The starting design is an 83-residue helical minibinder that rests its third and fourth helices, and the loop between them, against a mostly helical surface of a DnaA-like protein from Pedobacter.

Target sequence: MKPVHIMEMVAEVCGVTTADMQGASRLPDILFAKYITVMILTEDQTADSEIIALFPKHNRIGILYHCRDAFNDLILYNRLFKNWYLESIKRLGDD

Starting binder: SEEEEAAEAGGLSAKEFADAIEDVRKKLKKYKEAKKKSPEEGKEARKELKDALFDFADQLGGDLEQWKAFRKLVFEVLRELRQ

Modelled complex:
Amino acid sequence: MKPVHIMEMVAEVCGVTTADMQGASRLPDILFAKYITVMILTEDQTADSEIIALFPKHNRIGILYHCRDAFNDLILYNRLFKNWYLESIKRLGDD
Amino acid sequence: SEEEEAAEAGGLSAKEFADAIEDVRKKLKKYKEAKKKSPEEGKEARKELKDALFDFADQLGGDLEQWKAFRKLVFEVLRELRQ
């Protein structure tokens, strides 16, 4: 699955739009979708340059480091975030 | 003890975690063999593998190293499922 399609799928799981994810919103659901997308792409061995290309209006450090750090914190303690990550992974394992 | 802390936090002891990893890896091996035999056997083994993986995921708690190891296993499984 191409990186942009992974982002679209995660947006659907989280109930947000890719436009909102690529914008400046700080709403929790949009942030969660961004963190999950960046981490899935990282784990699927997507090059850092391809990841930042999905977020052309965002700071490179924010996309590559903050999202990964936020993921590692939220996955331990936030049940909604955990459930959205696992649903996203489940959909990746579907055709 | 680490086992008591993991259980109280809704997580897994080190032994329970290792056993769950081994269970998923055994089902992954079974899937790789079954899909060579027939589409039907592959489909059954695929479901068993996915069920085991997500049942394992539901037991994980607040242990960062367990999550990191789990996610590595997830992506090994996903790469095989996507072939």
């Amino acid at each position: 699955m191409k990186p942009v399609h992974i982002m679209e799928m995660v947006a659907e799981v989280c109930g947000v739009t890719t436009a909102d994810m690529q914008g400046a919103s700080r709403l929790p659901d949009i942030l969660f979708a961004k963190y999950i997308t960046v981490m899935i792409l990282t784990e699927d061995q997507t090059a850092d340059s391809e990841i930042i290309a999905l977020f052309p209006k965002h700071n490179r450090i924010g996309i590559l480091y903050h999202c990964r750090d936020a993921f590692n914190d939220l996955i331990l303690y936030n049940r909604l975030f955990k459930n959205w990550y696992l649903e996203s992974i489940k959909r990746l394992g579907d055709d | 003890s680490e086992e008591e802390e993991a259980a109280e936090a809704g997580g897994l002891s080190a032994k329970e975690f290792a056993d769950a990893i081994e269970d998923v890896r055994k089902k992954l091996k079974k899937y790789k063999e079954a899909k060579k035999k027939s589409p039907e056997e592959g489909k059954e083994a695929r479901k068993e593998l996915k069920d085991a993986l997500f049942d394992f995921a539901d037991q994980l708690g607040g242990d960062l190293e367990q999550w990191k190891a789990f996610r590595k296993l997830v992506f090994e499984v996903l790469r095989e499922l996507r072939q």

Helix 4 supplies most of the contacts. Its W67 lies against target I75, L76, K82 and Y85, its F75 covers a patch around target I40 and L92, and its R71 and R82 form salt bridges with target E43 and D44. From helix 3, F54 meets target L86, I89 and K90. All structures and effects described here are a model's predictions, plausible but untested by experiment.

Each design is made from, and compared with, the best so far, called the reference. Residues belong to the binder unless labelled as the target's.

A57G+D58S+G62R alters the end of helix 3 and the loop. A57 and D58 make backbone hydrogen bonds to target K82, A57 also rests on target L86, and G62 grazes target L76 and Y77. The result is a predicted gain, and this design becomes the reference. R62 now lies against target Y77, S58 keeps its bond, and F70 reaches target L86 as G57 recedes. The added packing may explain the gain, though no change is tested alone.

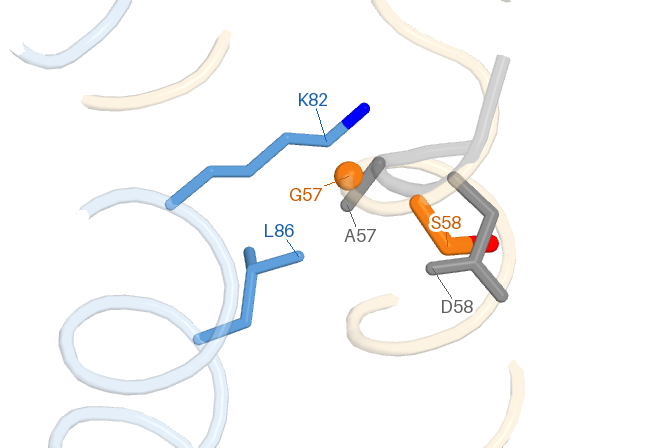
A57G and D58S near target K82 and L86, with old side chains gray, new ones orange and target residues blue. Only one of the repeated predictions is pictured each time, with dashes for its possible hydrogen bonds; the text goes by what most predictions agree on, which may be fewer bonds.

In A6W+R46N+R62F, A6 starts without a steady contact, R46 bonds to the backbone of target G93 and touches target D95, and R62 meets target Y77. Predicted affinity is much lower. W6 and F62 both reach target Y77, but N46 only brushes target G93. Extra aromatic contact apparently cannot replace what the arginines supply.

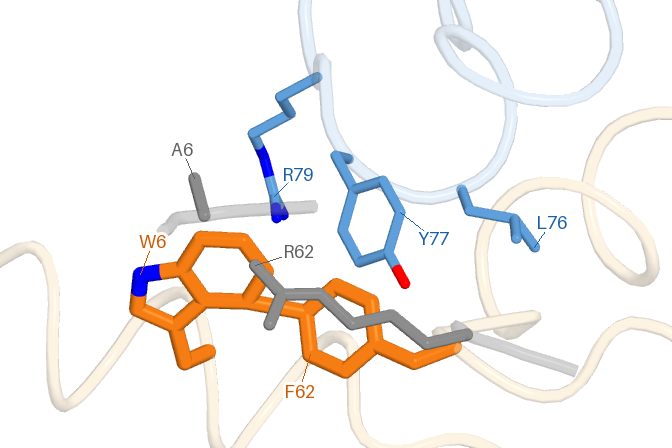
R62F and A6W beside target L76, Y77 and R79.

R46A+D63N+L78M replaces the arginine that holds target G93, an aspartate skimming target L76 and a leucine resting on target L92. The combination is predicted to be deleterious. M78 keeps that contact and adds target G93, N63 changes little, and A46 has no steady partner. Losing the reach of R46 is the likeliest cost.

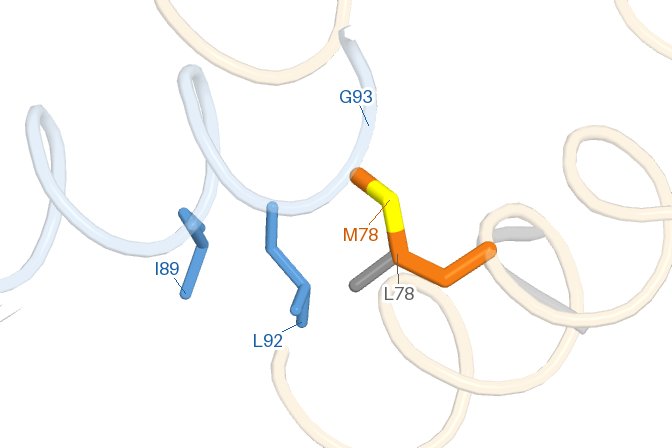
L78M with target I89, L92 and G93.

L64E+R71M+F75L runs along helix 4, where L64 touches target N72 and L76, R71 touches target E43, F71 and Y85, and F75 touches target I40, E43, D44 and L92. The modelled interface deteriorates sharply. E64 hardly reaches the target, M71 retains only target F71, and L75 only target E43. Packing thins at all three sites, so the blame may be shared.

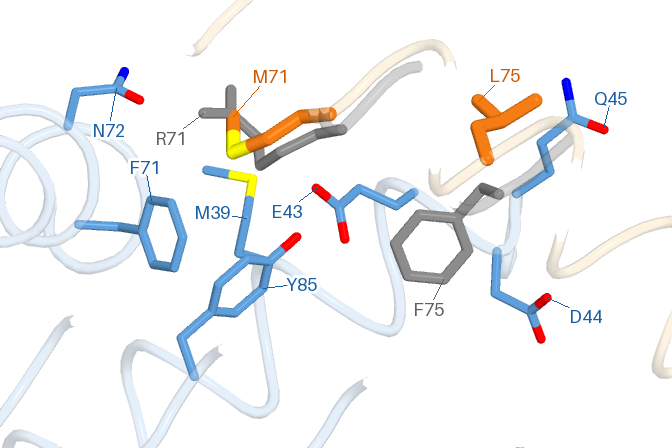
R71M and F75L facing target E43, D44, F71 and Y85.

G57A+R62A+L78I changes a glycine close to target K82 and L86, along with the residues on target Y77 and L92. This design is predicted to bind more weakly. A57, A62 and I78 all find hydrophobic contacts, yet S58 loses its bond to target K82 and F70 leaves target L86. Even a methyl group at 57 may shift how the helix sits.

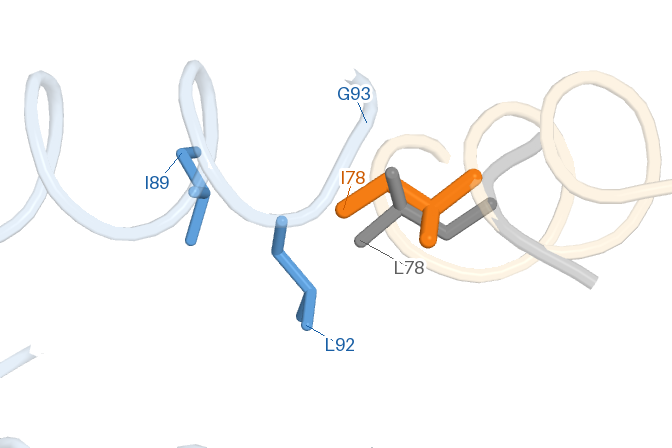
L78I beside target I89, L92 and G93.

In L64H+K72R+L78W, the outgoing leucines touch target N72, L76 and L92, while K72 has no steady partner. The set is predicted to be neutral, so the reference stays. W78 spreads over target I89, L92 and G93 and bonds to the backbone of target I89, whereas H64 loses target L76. These effects may cancel.

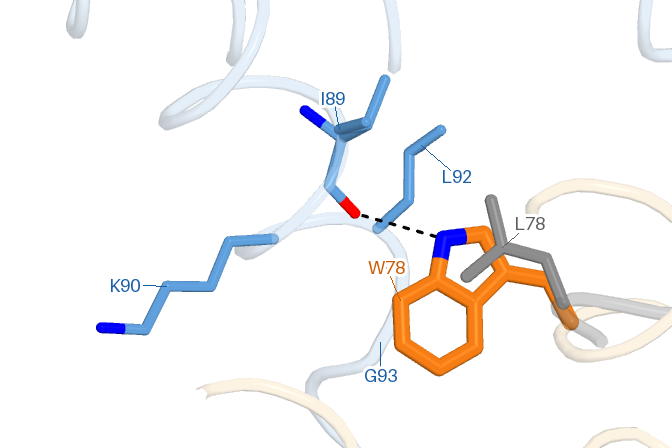
L78W among target I89, K90, L92 and G93.

R62Y+V74K+F75L replaces the arginine on target Y77, the valine on target I89 and the ring spanning target I40 and L92. A large predicted loss follows. Y62 adds target L76 and K74 forms a salt bridge with target E43, but L75 is almost detached and R71 leaves target Y85. The new charge pair seems a poor trade for the lost packing.

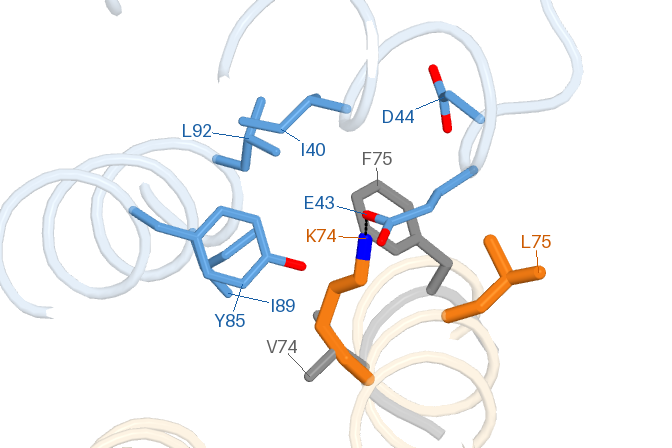
F75L and V74K with target I40, E43, I89 and L92.

E4K+R46L+F75W enlarges that same ring, removes the arginine at target G93 and D95, and reverses a charge outside the interface. Predicted affinity is lower. Neither K4 nor L46 holds the target, and W75 exchanges the phenylalanine's partners for target Q45. Tryptophan may be too bulky for this patch, although the loss of R46 could also account for the result.

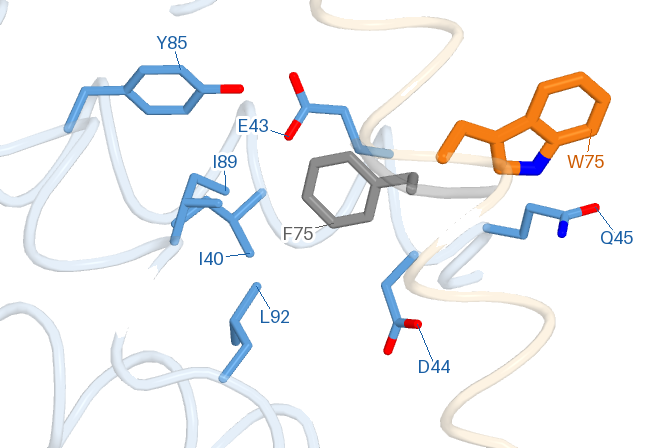
F75W near target I40, E43, D44, Q45 and L92.

Of the residues changed in E4D+F54V+R79H, only F54 is well engaged, on target L86 and K90; R79 skims target E43 and Q45. Predicted affinity is essentially unchanged. V54 keeps target K90, while D4 and H79 make no lasting contact. Position 54 appears not to need an aromatic ring.

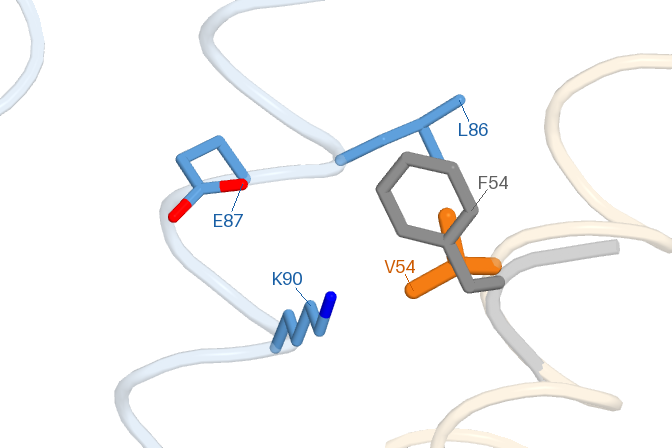
F54V opposite target L86, E87 and K90.

E3N+F54K+G57D puts charges in place of the phenylalanine on target L86 and K90 and the nearby glycine; E3 lies outside the interface. The design is predicted to bind far more weakly. K54 loses contact, D57 presses against target L86, and both S58 and L60 lose their bonds to target K82. A carboxylate beside leucine is costly to desolvate and may displace the loop.

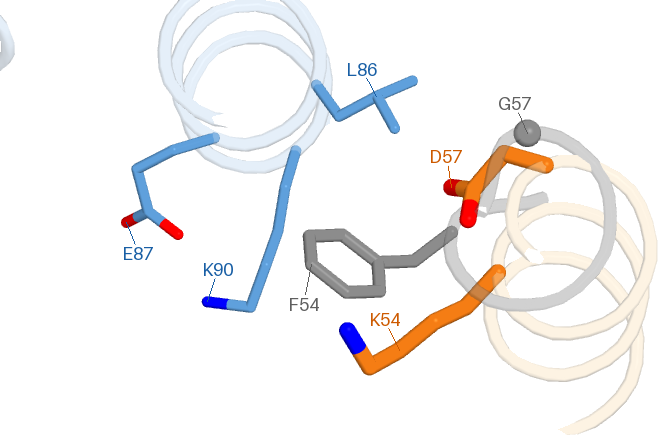
F54K and G57D near target L86, E87 and K90.

R46K+F54L+R71I revisits the contacts of R46 with target G93 and D95, F54 with target L86 and K90, and R71 with target E43, F71 and Y85. The modelled interface holds level. K46 pairs with target D95, L54 keeps target K90, and I71 touches all three former partners without a salt bridge. This suggests that packing matters more than charge at 71.

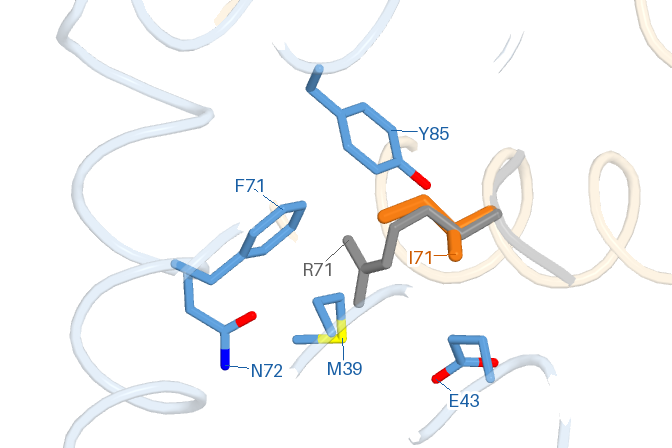
R71I among target E43, F71 and Y85.

A6E+S58Q+L60W alters a non-contacting alanine and the two residues whose backbones bond to target K82. It is predicted to be strongly deleterious. Q58 trades its bond for contact with target L86. W60 keeps its bond and settles against target I75 and K82, while W67 loses target K82 and L86. The larger side chains may crowd W67 out of position.

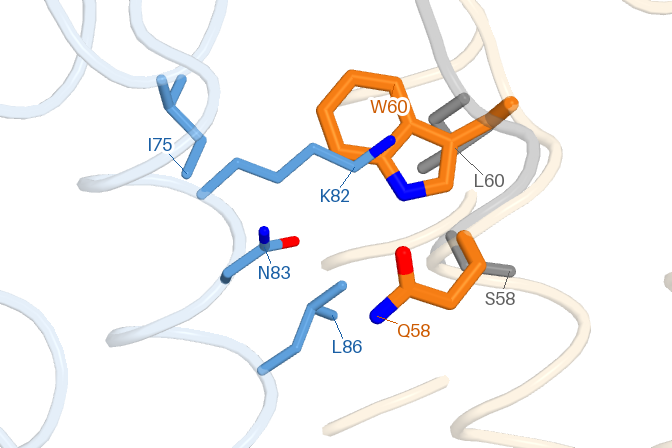
S58Q and L60W beside target I75, K82 and L86.

F54P+R71H+L81V replaces the ring on target L86 and K90, the arginine paired with target E43, and a leucine grazing target G93. The predicted loss is large. P54 still touches target K90, H71 meets target M39 and E43 and bonds to target Y85, and V81 makes no steady contact. These contacts explain little, but proline lacks a backbone NH and may distort helix 3.

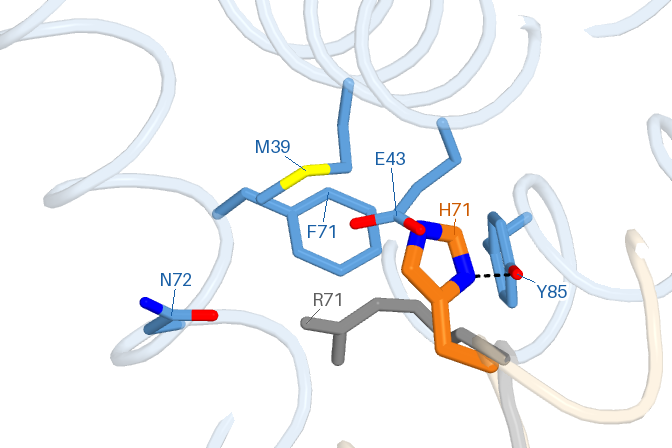
R71H with target M39, E43, F71 and Y85.

E3D+R71S+R82E changes the non-contacting E3 and the arginines paired with target E43 and D44. Predicted affinity is far lower. S71 bonds to target Y85 but gives up the arginine's packing, and E82 merely brushes target M1. Both salt bridges are gone. Serine is probably too small for its site, and glutamate may be repelled by the acidic patch.

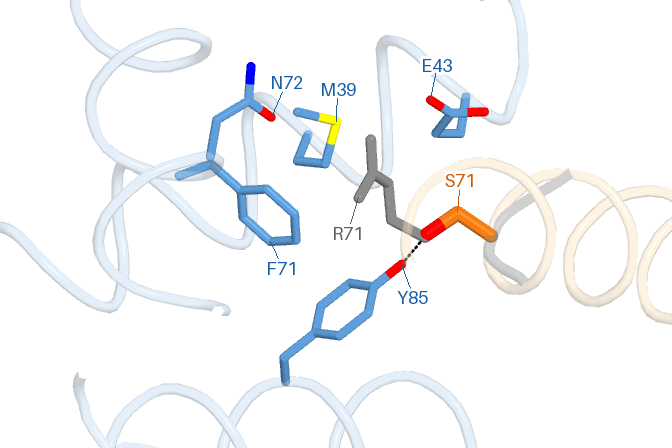
R71S facing target E43, F71 and Y85.

Before K50H+S58I+R62F, K50 touches target G93 and pairs with target D94, S58 bonds to target K82, and R62 lies on target Y77. The modelled interface deteriorates greatly. H50 loses the salt bridge but bonds to the backbone of target K90, I58 adds target L86, and F62 adds target L76. The contacts give no clear cause, though bulk at 58 and a ring at 62 have accompanied earlier losses.

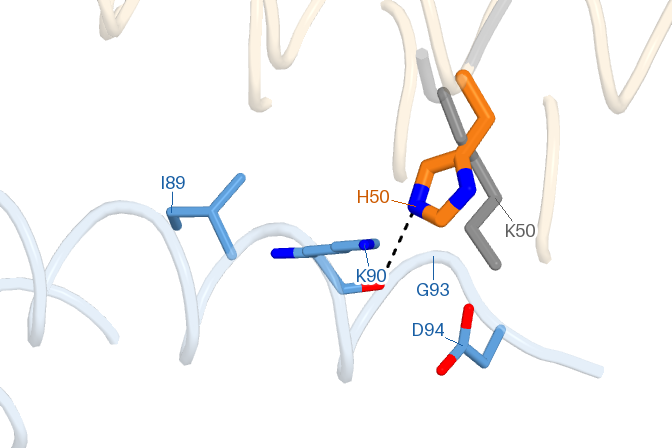
K50H near target K90, G93 and D94.

K50M+F54L+L81M changes the lysine paired with target D94, the ring on target L86 and K90, and the leucine skimming target G93. This design is predicted to bind more tightly and becomes the reference. M50 lies on target I89 and G93, L54 on target I89 and K90, and M81 stays peripheral. Since F54L appeared earlier in a neutral set, hydrophobic cover from M50 is a plausible contributor, perhaps jointly with L54.

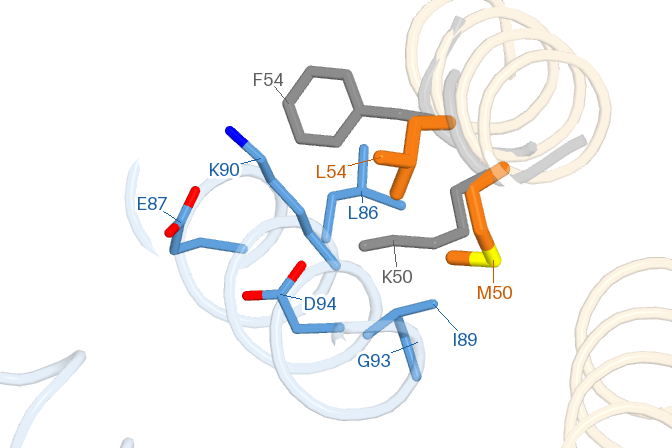
F54L and K50M with target I89, K90, G93 and D94.

R62K+L64F+R71I acts where R62 meets target Y77, L64 meets target N72 and L76, and R71 meets target E43, F71 and Y85. There is neither a predicted gain nor a loss, and the changes are not kept. Each new side chain preserves those packing partners, and the salt bridge at 71 again looks dispensable.

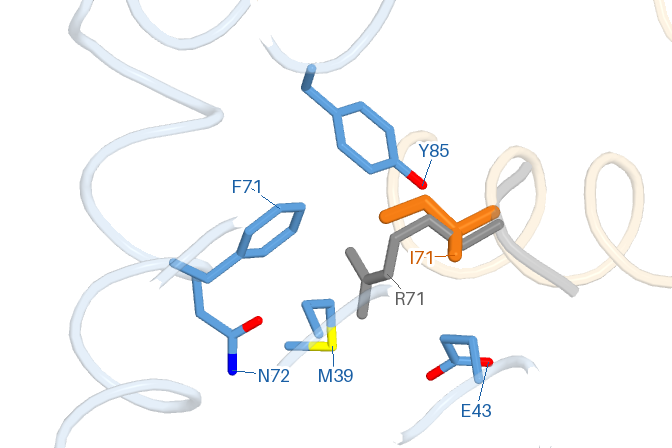
R71I beside target M39, E43, F71 and Y85.

W67M+K72H+F75N replaces the tryptophan on target I75, L76, K82 and Y85, a lysine grazing target E43, and the phenylalanine on the patch around target I40 and L92. The outcome is a predicted loss. M67 keeps only target I75 and L76, H72 has no steady partner, and N75 holds only target E43, with a hydrogen bond. That bond probably cannot repay the surface the two rings covered.

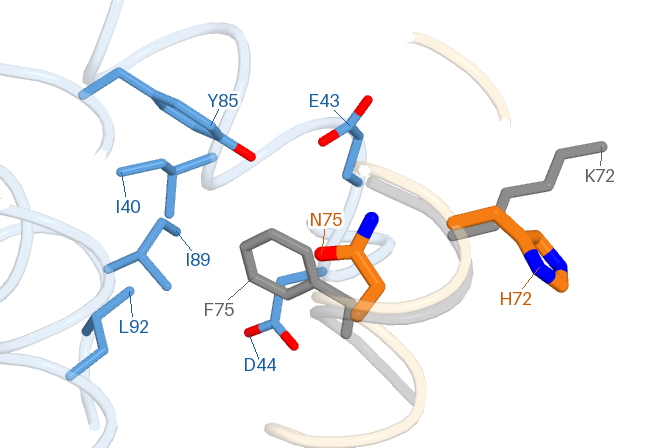
F75N and K72H near target I40, E43, D44 and L92.

L54I+L64N+L78H exchanges three leucines, which touch target I89 and K90, target N72 and L76, and target L92, respectively. Predicted affinity is lower. I54 keeps its partners and H78 bonds to the backbone of target I89, but N64 scarcely touches the target and M50 slips off target I89. Reduced packing at 64 and 50 is a reasonable explanation.

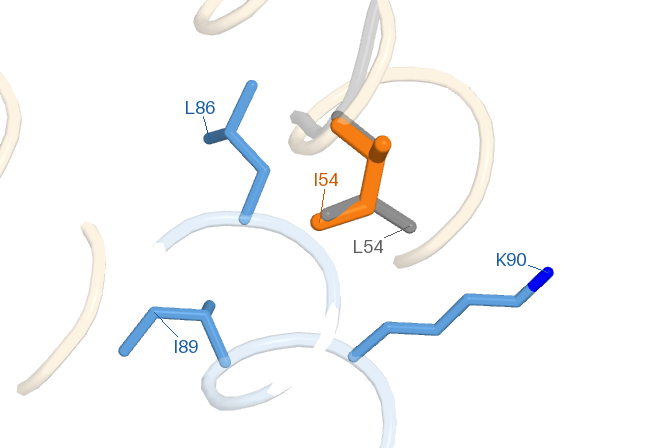
L54I opposite target L86, I89 and K90.

The best design overall carries A57G+D58S+G62R and K50M+F54L+L81M. Its interface is modelled with confidence and represents a large predicted gain over the start.

Final binder: SEEEEAAEAGGLSAKEFADAIEDVRKKLKKYKEAKKKSPEEGKEARKELMDALLDFGSQLGRDLEQWKAFRKLVFEVLREMRQ

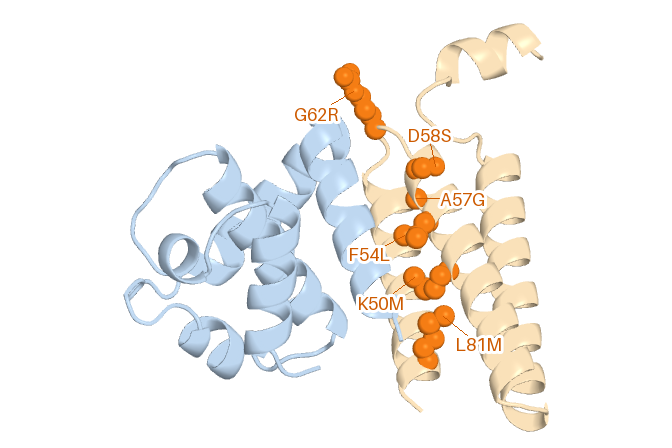
The final complex, with the target pale blue, the binder pale orange and side chains that differ from the start as orange spheres.

For this target, the predictions favor broad packing from helix 4: W67 against target I75, L76, K82 and Y85, F75 across target I40, E43, D44, I89 and L92, and V74 and L78 alongside. Every replacement of F75 accompanies a predicted loss, although changes always come in groups, so individual roles remain inferences. Position 71 accepts arginine or isoleucine, both of which span target E43, F71 and Y85. Position 64 accepts leucine, phenylalanine or histidine, while designs with glutamate or asparagine there fare less well.

On helix 3, the predictions favor methionine at 50 and leucine at 54 over target I89, followed by small residues at 57 and 58, with the backbones of 58 and 60 bonded to target K82. Around the rim they favor long, positive side chains: at 46 near target D95, at 62 on target Y77 and at 82 opposite target D44. They disfavor proline or lysine at 54, acids at 57 and 82, bulk at 58 and 60, and aromatic rings at 62, even when such changes add contacts.